How does a small protein cover a patch of aromatic and aliphatic side chains while also satisfying the amides, charges and backbone groups scattered among them? That was the problem posed by this site on an HNH endonuclease family protein from Listeria monocytogenes. All structures and outcomes here were computed, and none was checked by experiment.

Target sequence: IIADDVFLNNFSSFKTTNKLGLRYILKKINDSYSKEIAVLNDNNKIHLEHIMPIKADGWDIIKEEHEEYLWKIGNLTLLGSEYNKKSTNKIFNDKKDIYEYSEVQLTRKLLDYDEWNIDVIKERQVELAELAVNIWKV

Starting minibinder, 69 residues: QSFNSGLPVKKDGKTYTFDEYFQEQLNENGISFDDDDEDNVSEEILEIFEEIFDIFLKESRKQDKEQAQ

Predicted starting complex, target first:
């Protein structure tokens, strides 16, 4: 574990706007939570969900921090198409009212957070990176 | 050193960001891809992404081993 510092740093700082890749990464993490998870695909598409949204009106965040963290994996989850449309730019507590109906385990874990801010995003990036160490054993 | 706008990939002495290398591989395979069209992701495009991401992860692991000496 100690010998994984470069991996952890690189993964937790990973930032891309490649939506296909982000969906792949998040799906692999989601699959690691459950042996029972149903197939999330077919004709019902799973979309990227920005927890802190692209239009963050009403969020207590400055522009530079918003731009830096918007696309970090710690601010992203997966959400079914219909729920994603309903979630849109809502504040976090309103988003949780939608997330509680999701079958995506990765998204359901967000119900355990009381608030969503930059510090929480940073914490989740580390948590996801620690899972990634075991998912991508190379 | 490795994270300006994505994951750097080194190949043949040239450093690529992750997104640059991904696009280069698509071009080499004659694939046109619109990242904003989340509904039309082919298995071929995903396989290319997975391969490149695996390269990045292996490089990170290699650097970890070098630091642990």
């Amino acid at each position: 574990i100690i010998a994984d510092d470069v991996f952890l740093n690189n993964f937790s700082s990973f930032k891309t706007t490649n939506k296909l890749g982000l969906r792949y990464i998040l799906k692999k993490i989601n699959d690691s939570y459950s042996k029972e998870i149903a197939v999330l695909n077919d004709n019902n598409k799973i979309h990227l969900e920005h927890i802190m949204p692209i239009k963050a009106d009403g969020w207590d965040i400055i522009k530079e921090e918003h731009e830096e963290y918007l696309w970090k994996i710690g601010n992203l989850t997966l959400l079914g198409s219909e729920y994603n449309k309903k979630s849109t730019n809502k504040i976090f507590n309103d988003k949780k009212d939608i997330y509680e109906y999701s079958e995506v385990q990765l998204t359901r874990k967000l119900l355990d957070y009381d608030e969503w801010n930059i510090d929480v995003i940073k914490e989740r990036q580390v948590e996801l990176a620690e899972l990634a160490v075991n998912i991508w054993k190379v | 050193q490795s994270f300006n706008s994505g994951l750097p990939v080194k190949k043949d002495g040239k450093t690529y960001t992750f997104d640059e290398y991904f696009q280069e591989q698509l071009n080499e395979n004659g694939i046109s891809f619109d990242d904003d069209d989340e509904d039309n992701v082919s298995e071929e495009i995903l396989e290319i992404f997975e391969e490149i991401f695996d390269i990045f992860l292996k490089e990170s692991r290699k650097q970890d081993k070098e630091q642990a000496q």

Each variant was built on the running best, initially the starting design. D19S+D64E changed two binder aspartates: D19 had hydrogen-bonded to target T16, while D64 had touched target V6 and bonded to the backbone of F7. The edits decreased predicted affinity and were dropped. No reliable binding pose emerged, so the loss of those hydrogen bonds was only a possible explanation.

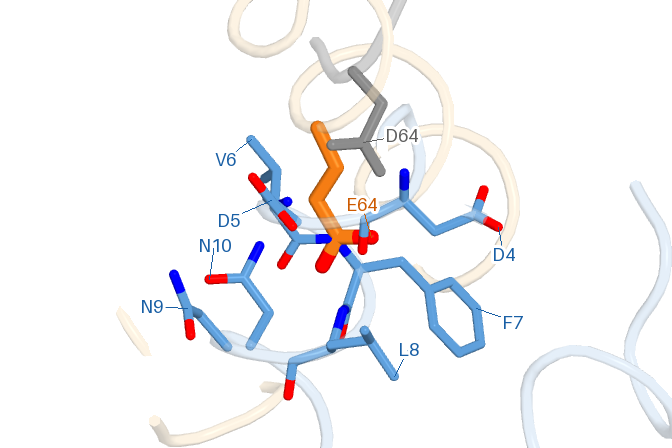
D64E overlaid on the earlier pose near target V6, F7 and N10, with the old side chain gray, the new one orange and target residues blue. In every panel, a dashed line is a polar contact in that particular model; the description keeps to bonds found in a majority of the models.

F18M+K58Q replaced a first-helix phenylalanine that had no steady target contact and a second-helix lysine resting on target V138. Predicted affinity went up, making this the running best. M18 reached target F14, T16 and G21, whereas Q58 only grazed W136 and V138. Flexible methionine may have settled where a rigid ring could not.

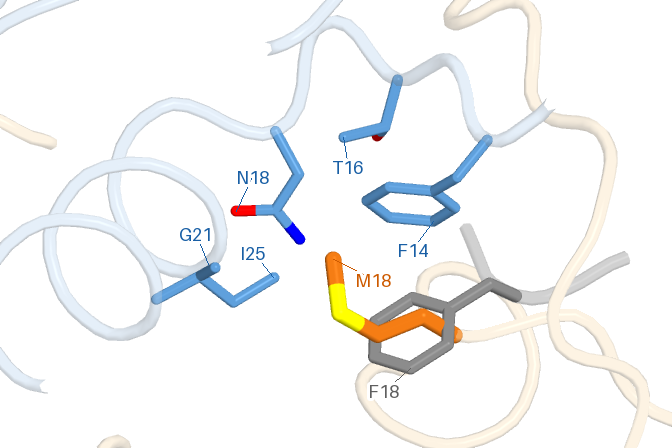
F18M among target F14, T16, G21 and I25.

In D19N+E38P, the aspartate had been hydrogen-bonding to target T16 and N18, and the loop glutamate had lain against target K19 and L20. The modelled interaction weakened sharply. The binder could not be placed with confidence; removing two negative charges or constraining the loop with proline might have been responsible.

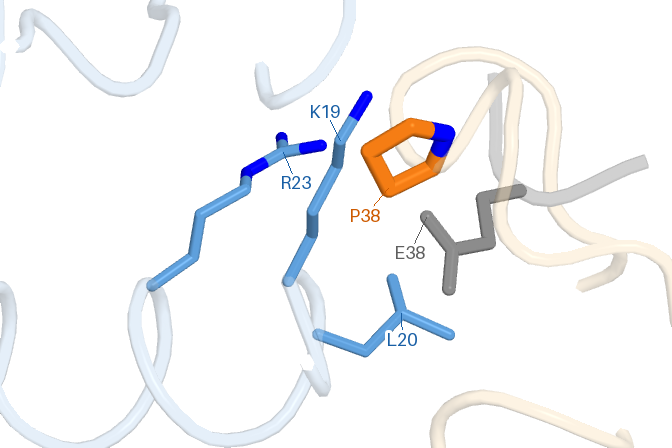
E38P overlaid on the earlier pose beside target K19, L20 and R23.

E50R+F53M altered two second-helix residues touching target Y24, with F53 also covering N18, L20 and G21. This variant was expected to bind worse. R50 still met target Y24, and M53 touched G21, Y24 and I25 but no longer N18 or L20. A flat ring may have better suited the space above glycine, which has no side chain.

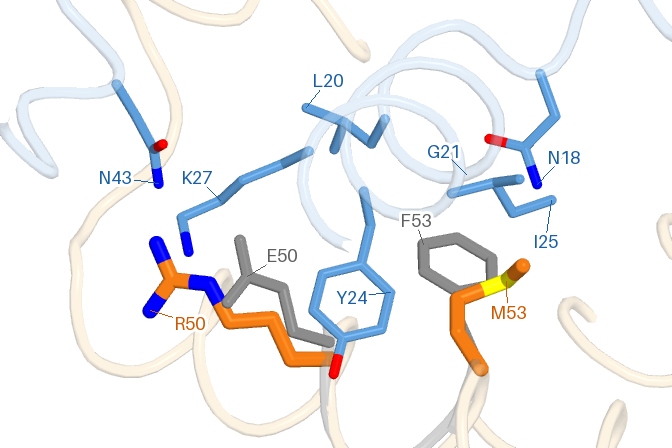
E50R+F53M near target L20, G21, Y24 and I25.

M18F+E43D put phenylalanine back where methionine had touched target F14, T16 and G21, and shortened a glutamate with no lasting target contact. The change lowered predicted affinity. F18 retained only target F14, and D43 remained unengaged. This supported methionine as the useful part of the earlier gain, although neither variant changed it alone.

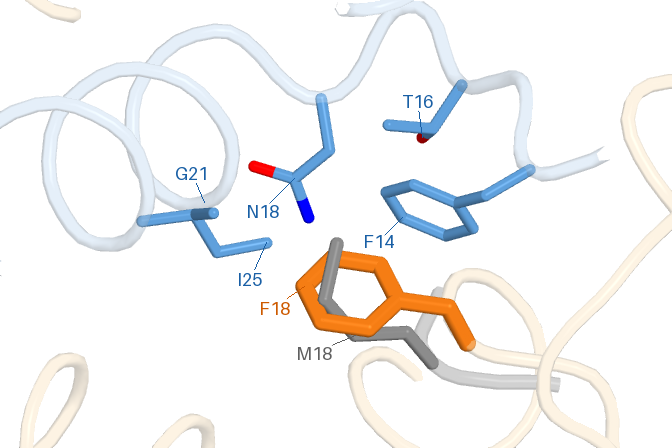
M18F beside target F14, T16 and G21.

G6L+D64V replaced a loop glycine that had skimmed target N10, S13 and F14, and the aspartate that touched target V6 and F7 and hydrogen-bonded to N10. Predicted affinity fell. L6 nestled against target N10, F11 and F14, but V64 kept only V6. The added packing perhaps failed to repay the lost hydrogen bond or glycine's backbone freedom.

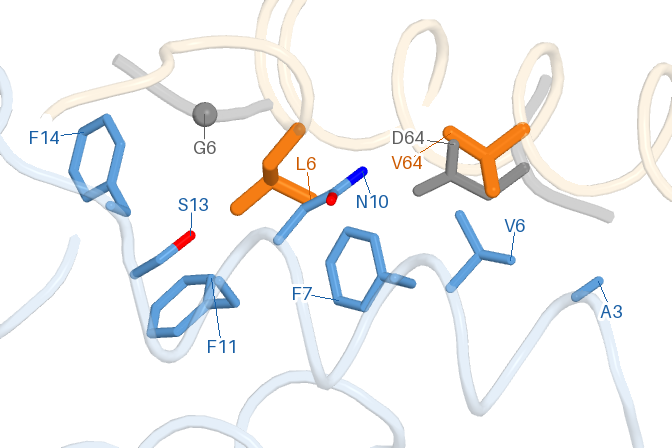
G6L+D64V with target V6, F7, N10, F11 and F14.

With L46I+F53Y, a leucine against target N43 became isoleucine, and the ring over target N18, L20, G21 and Y24 acquired a hydroxyl. The computed interaction weakened. Y53 kept those neighbours and added hydrogen bonds to N18 and the G21 backbone, while I46 scarcely reached N43. Stripping water from the hydroxyl may have cost more than the bonds returned, or isoleucine may have suited the helix less well.

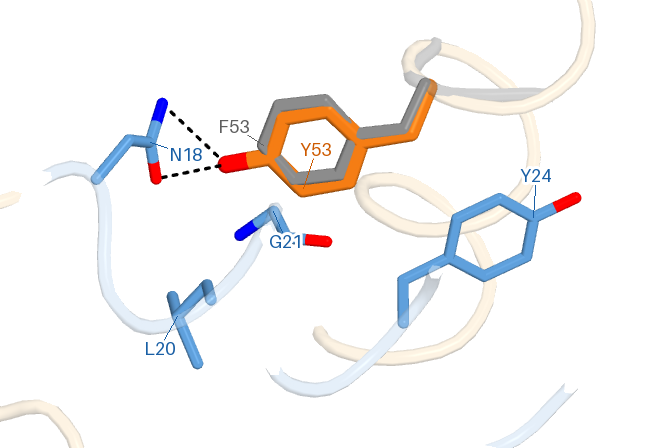
F53Y against target N18, L20, G21 and Y24.

R61M+D64V removed an arginine that formed a salt bridge with target D4, leaned on F7, W136 and V138, and bonded to the backbone of V133 and W136. It also replaced the aspartate beside target V6, F7 and N10. The binder was expected to bind far worse. No trustworthy pose was found, but neither new side chain could have supplied the old polar bonds.

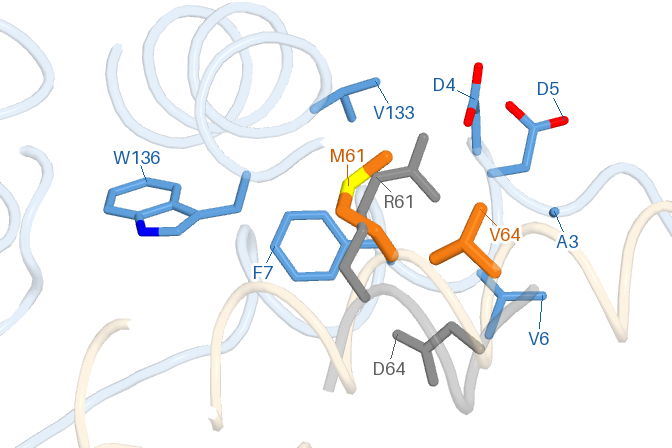
R61M+D64V overlaid on the earlier pose near target D4, V6, F7 and W136.

L57M+D64Y exchanged a leucine touching target W136 and that same aspartate at target V6, F7 and N10. The edits left predicted affinity about the same and were not kept. M57 spread across target F7, F11, I25 and W136, while Y64 touched V6, F7 and N10 without the hydrogen bond. Broader packing may have offset that loss.

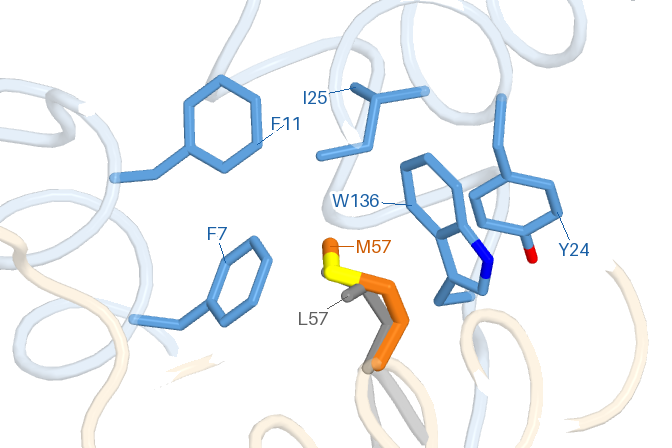
L57M among target F7, F11, I25 and W136.

R61P+D64E replaced the arginine linking target D4 to the V133 and W136 backbone, and lengthened the aspartate bonded to target N10. Predicted affinity dropped steeply. The binder's placement became uncertain, possibly because proline, lacking a backbone NH, disrupted the second helix as well as removing arginine's contacts.

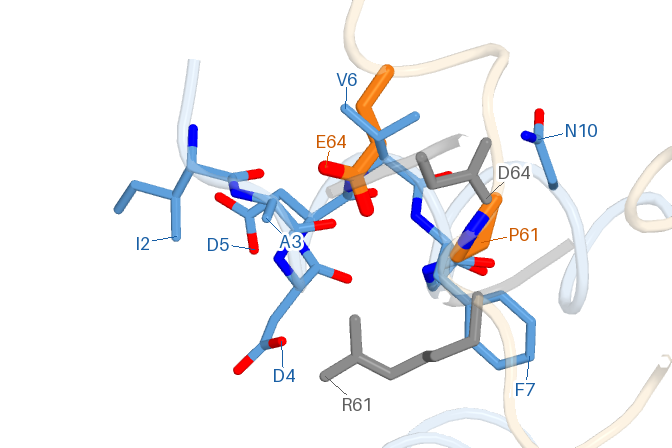
R61P+D64E overlaid on the earlier pose by target D4, V6, F7 and N10.

S2N+F53W changed a loop serine with no steady partner and enlarged the ring on target N18, L20, G21 and Y24. The modelled interaction grew weaker. Binder N2 stayed unengaged, while W53 met target F11, F14, Y24, I25 and W136 in a shifted pose. Binder L7 lost target F7, F11 and F14, suggesting that the bulky indole found room at the loop's expense.

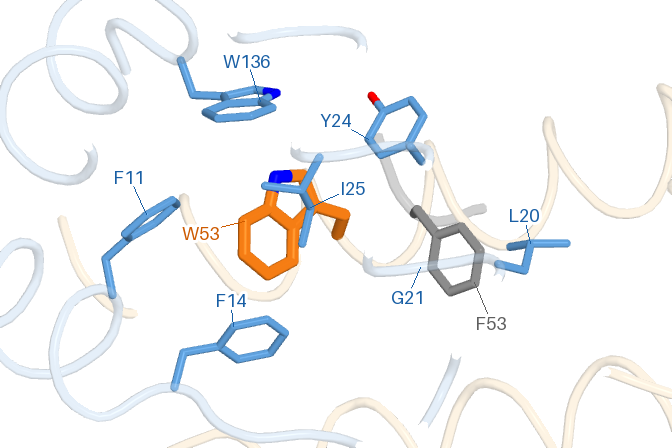
F53W near target F11, F14, Y24, I25 and W136.

N4D+E50N edited a loop asparagine that had brushed target K15 and the glutamate on target Y24. This variant was expected to bind better, and both edits joined F18M+K58Q in the running best. Binder D4 hydrogen-bonded to target T16 and the T17 backbone, while binder D19 gave up its bond to T16. N50 stayed on target Y24. Aspartate, a good hydrogen-bond acceptor, plausibly secured the loop, though either edit could have contributed.

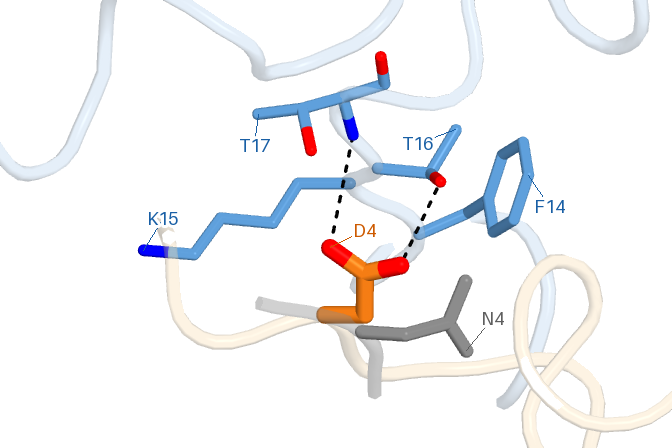
N4D beside target K15, T16 and T17.

L7W+L46Y put aromatic rings in place of two leucines, one tucked against target F7, N10, F11 and F14, the other just reaching target L20. The change greatly decreased predicted affinity. W7 kept the same neighbours and Y46 met target L20 and R23, but binder S5 lost its bond to the target S13 backbone, and binder E38 lost its salt bridge with target K19. The extra bulk may have pushed these polar pairs apart.

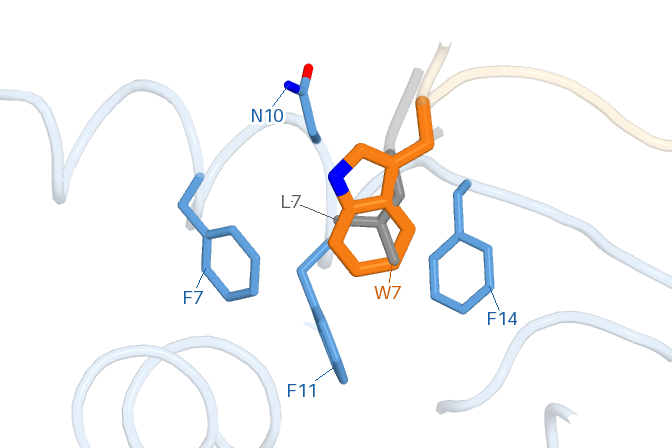
L7W among target F7, N10, F11 and F14.

L7P+R61N replaced both the leucine in the target's phenylalanine cluster and the arginine spanning target D4, F7, V133, W136 and V138. Predicted affinity went far down. With no dependable pose, the cause stayed open: proline may have distorted the loop, and asparagine may have been too short to stand in for arginine.

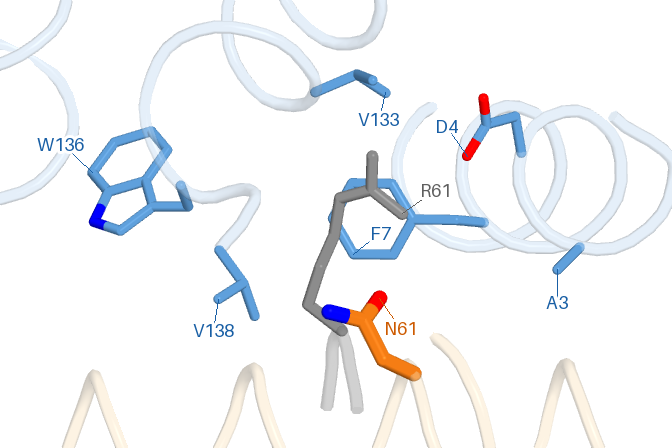
R61N overlaid on the earlier pose near target D4, F7, W136 and V138.

L7M+K62P changed that leucine on target F7, N10, F11 and F14, along with a helical lysine touching target V138. The computed interaction weakened severely, and no convincing arrangement of the complex emerged. Proline in the helix was a natural suspect, so the result said little about methionine alone.

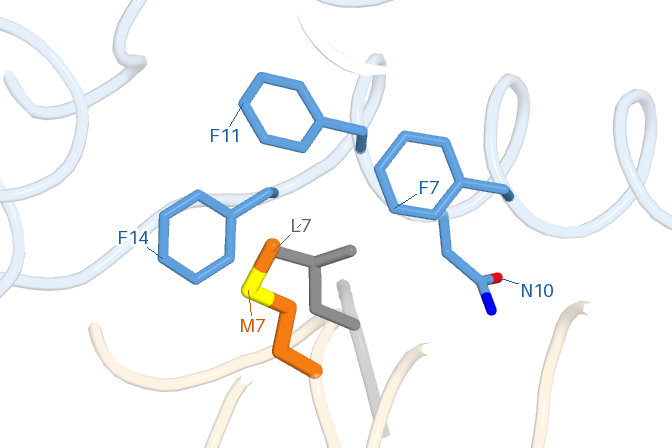
L7M overlaid on the earlier pose beside target F7, N10, F11 and F14.

Q58K+R61Y restored lysine where glutamine had grazed target W136 and V138, and replaced the arginine bonded to target D4 and the V133 and W136 backbone. The binder was expected to bind better and became the running best. K58 lay against target W136 and V138, while Y61 covered target A3, D4, F7, K137 and V138 and hydrogen-bonded to D4. The salt bridge was apparently replaceable, perhaps because tyrosine offered both a broad surface and a polar tip, though lysine may have shared the credit.

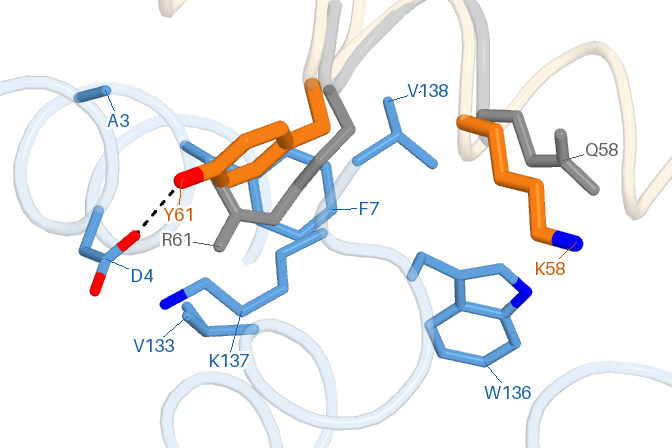
Q58K+R61Y with target A3, D4, F7, W136, K137 and V138.

That variant was the best overall, with predicted binding far better than at the start. It carried N4D+F18M+E50N+R61Y, position 58 having returned to lysine.

Final sequence: QSFDSGLPVKKDGKTYTMDEYFQEQLNENGISFDDDDEDNVSEEILEIFNEIFDIFLKESYKQDKEQAQ

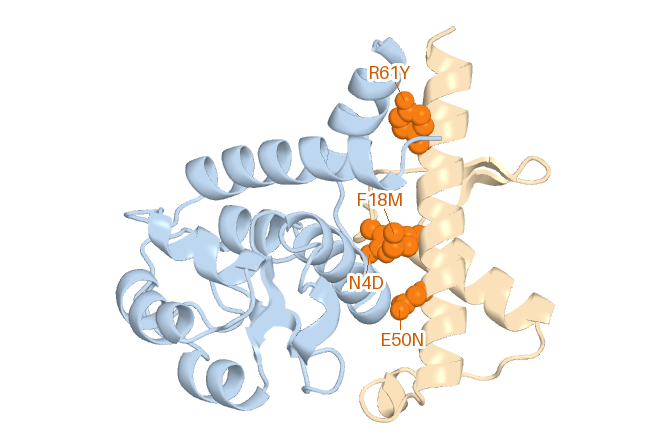
The final complex, with the target pale blue, the binder pale orange and side chains that differ from the start as orange spheres.

For this target, the predictions favored a closely fitted hydrophobic centre: binder L7 in the cluster of target F7, F11 and F14, flexible M18 against target F14, G21 and I25, and the plain ring of F53 over target L20, G21 and Y24. Binder L57 extended that surface to target W136, and methionine appeared tolerable there.

Around the centre, they favored short hydrogen-bond acceptors: binder D4 at target T16 and T17, binder D19 at target N18, and binder D64 at target N10, although tyrosine at 64 broke even alongside L57M. Binder position 61 did best with a long side chain able both to cover target F7 and to bond with target D4.

The predictions argued against larger rings at binder positions 7 and 53, prolines in the second helix or the contacting loops, and giving up polar bonds with little packing in return. Because every edit came with a partner, each of these single-position preferences remained an inference.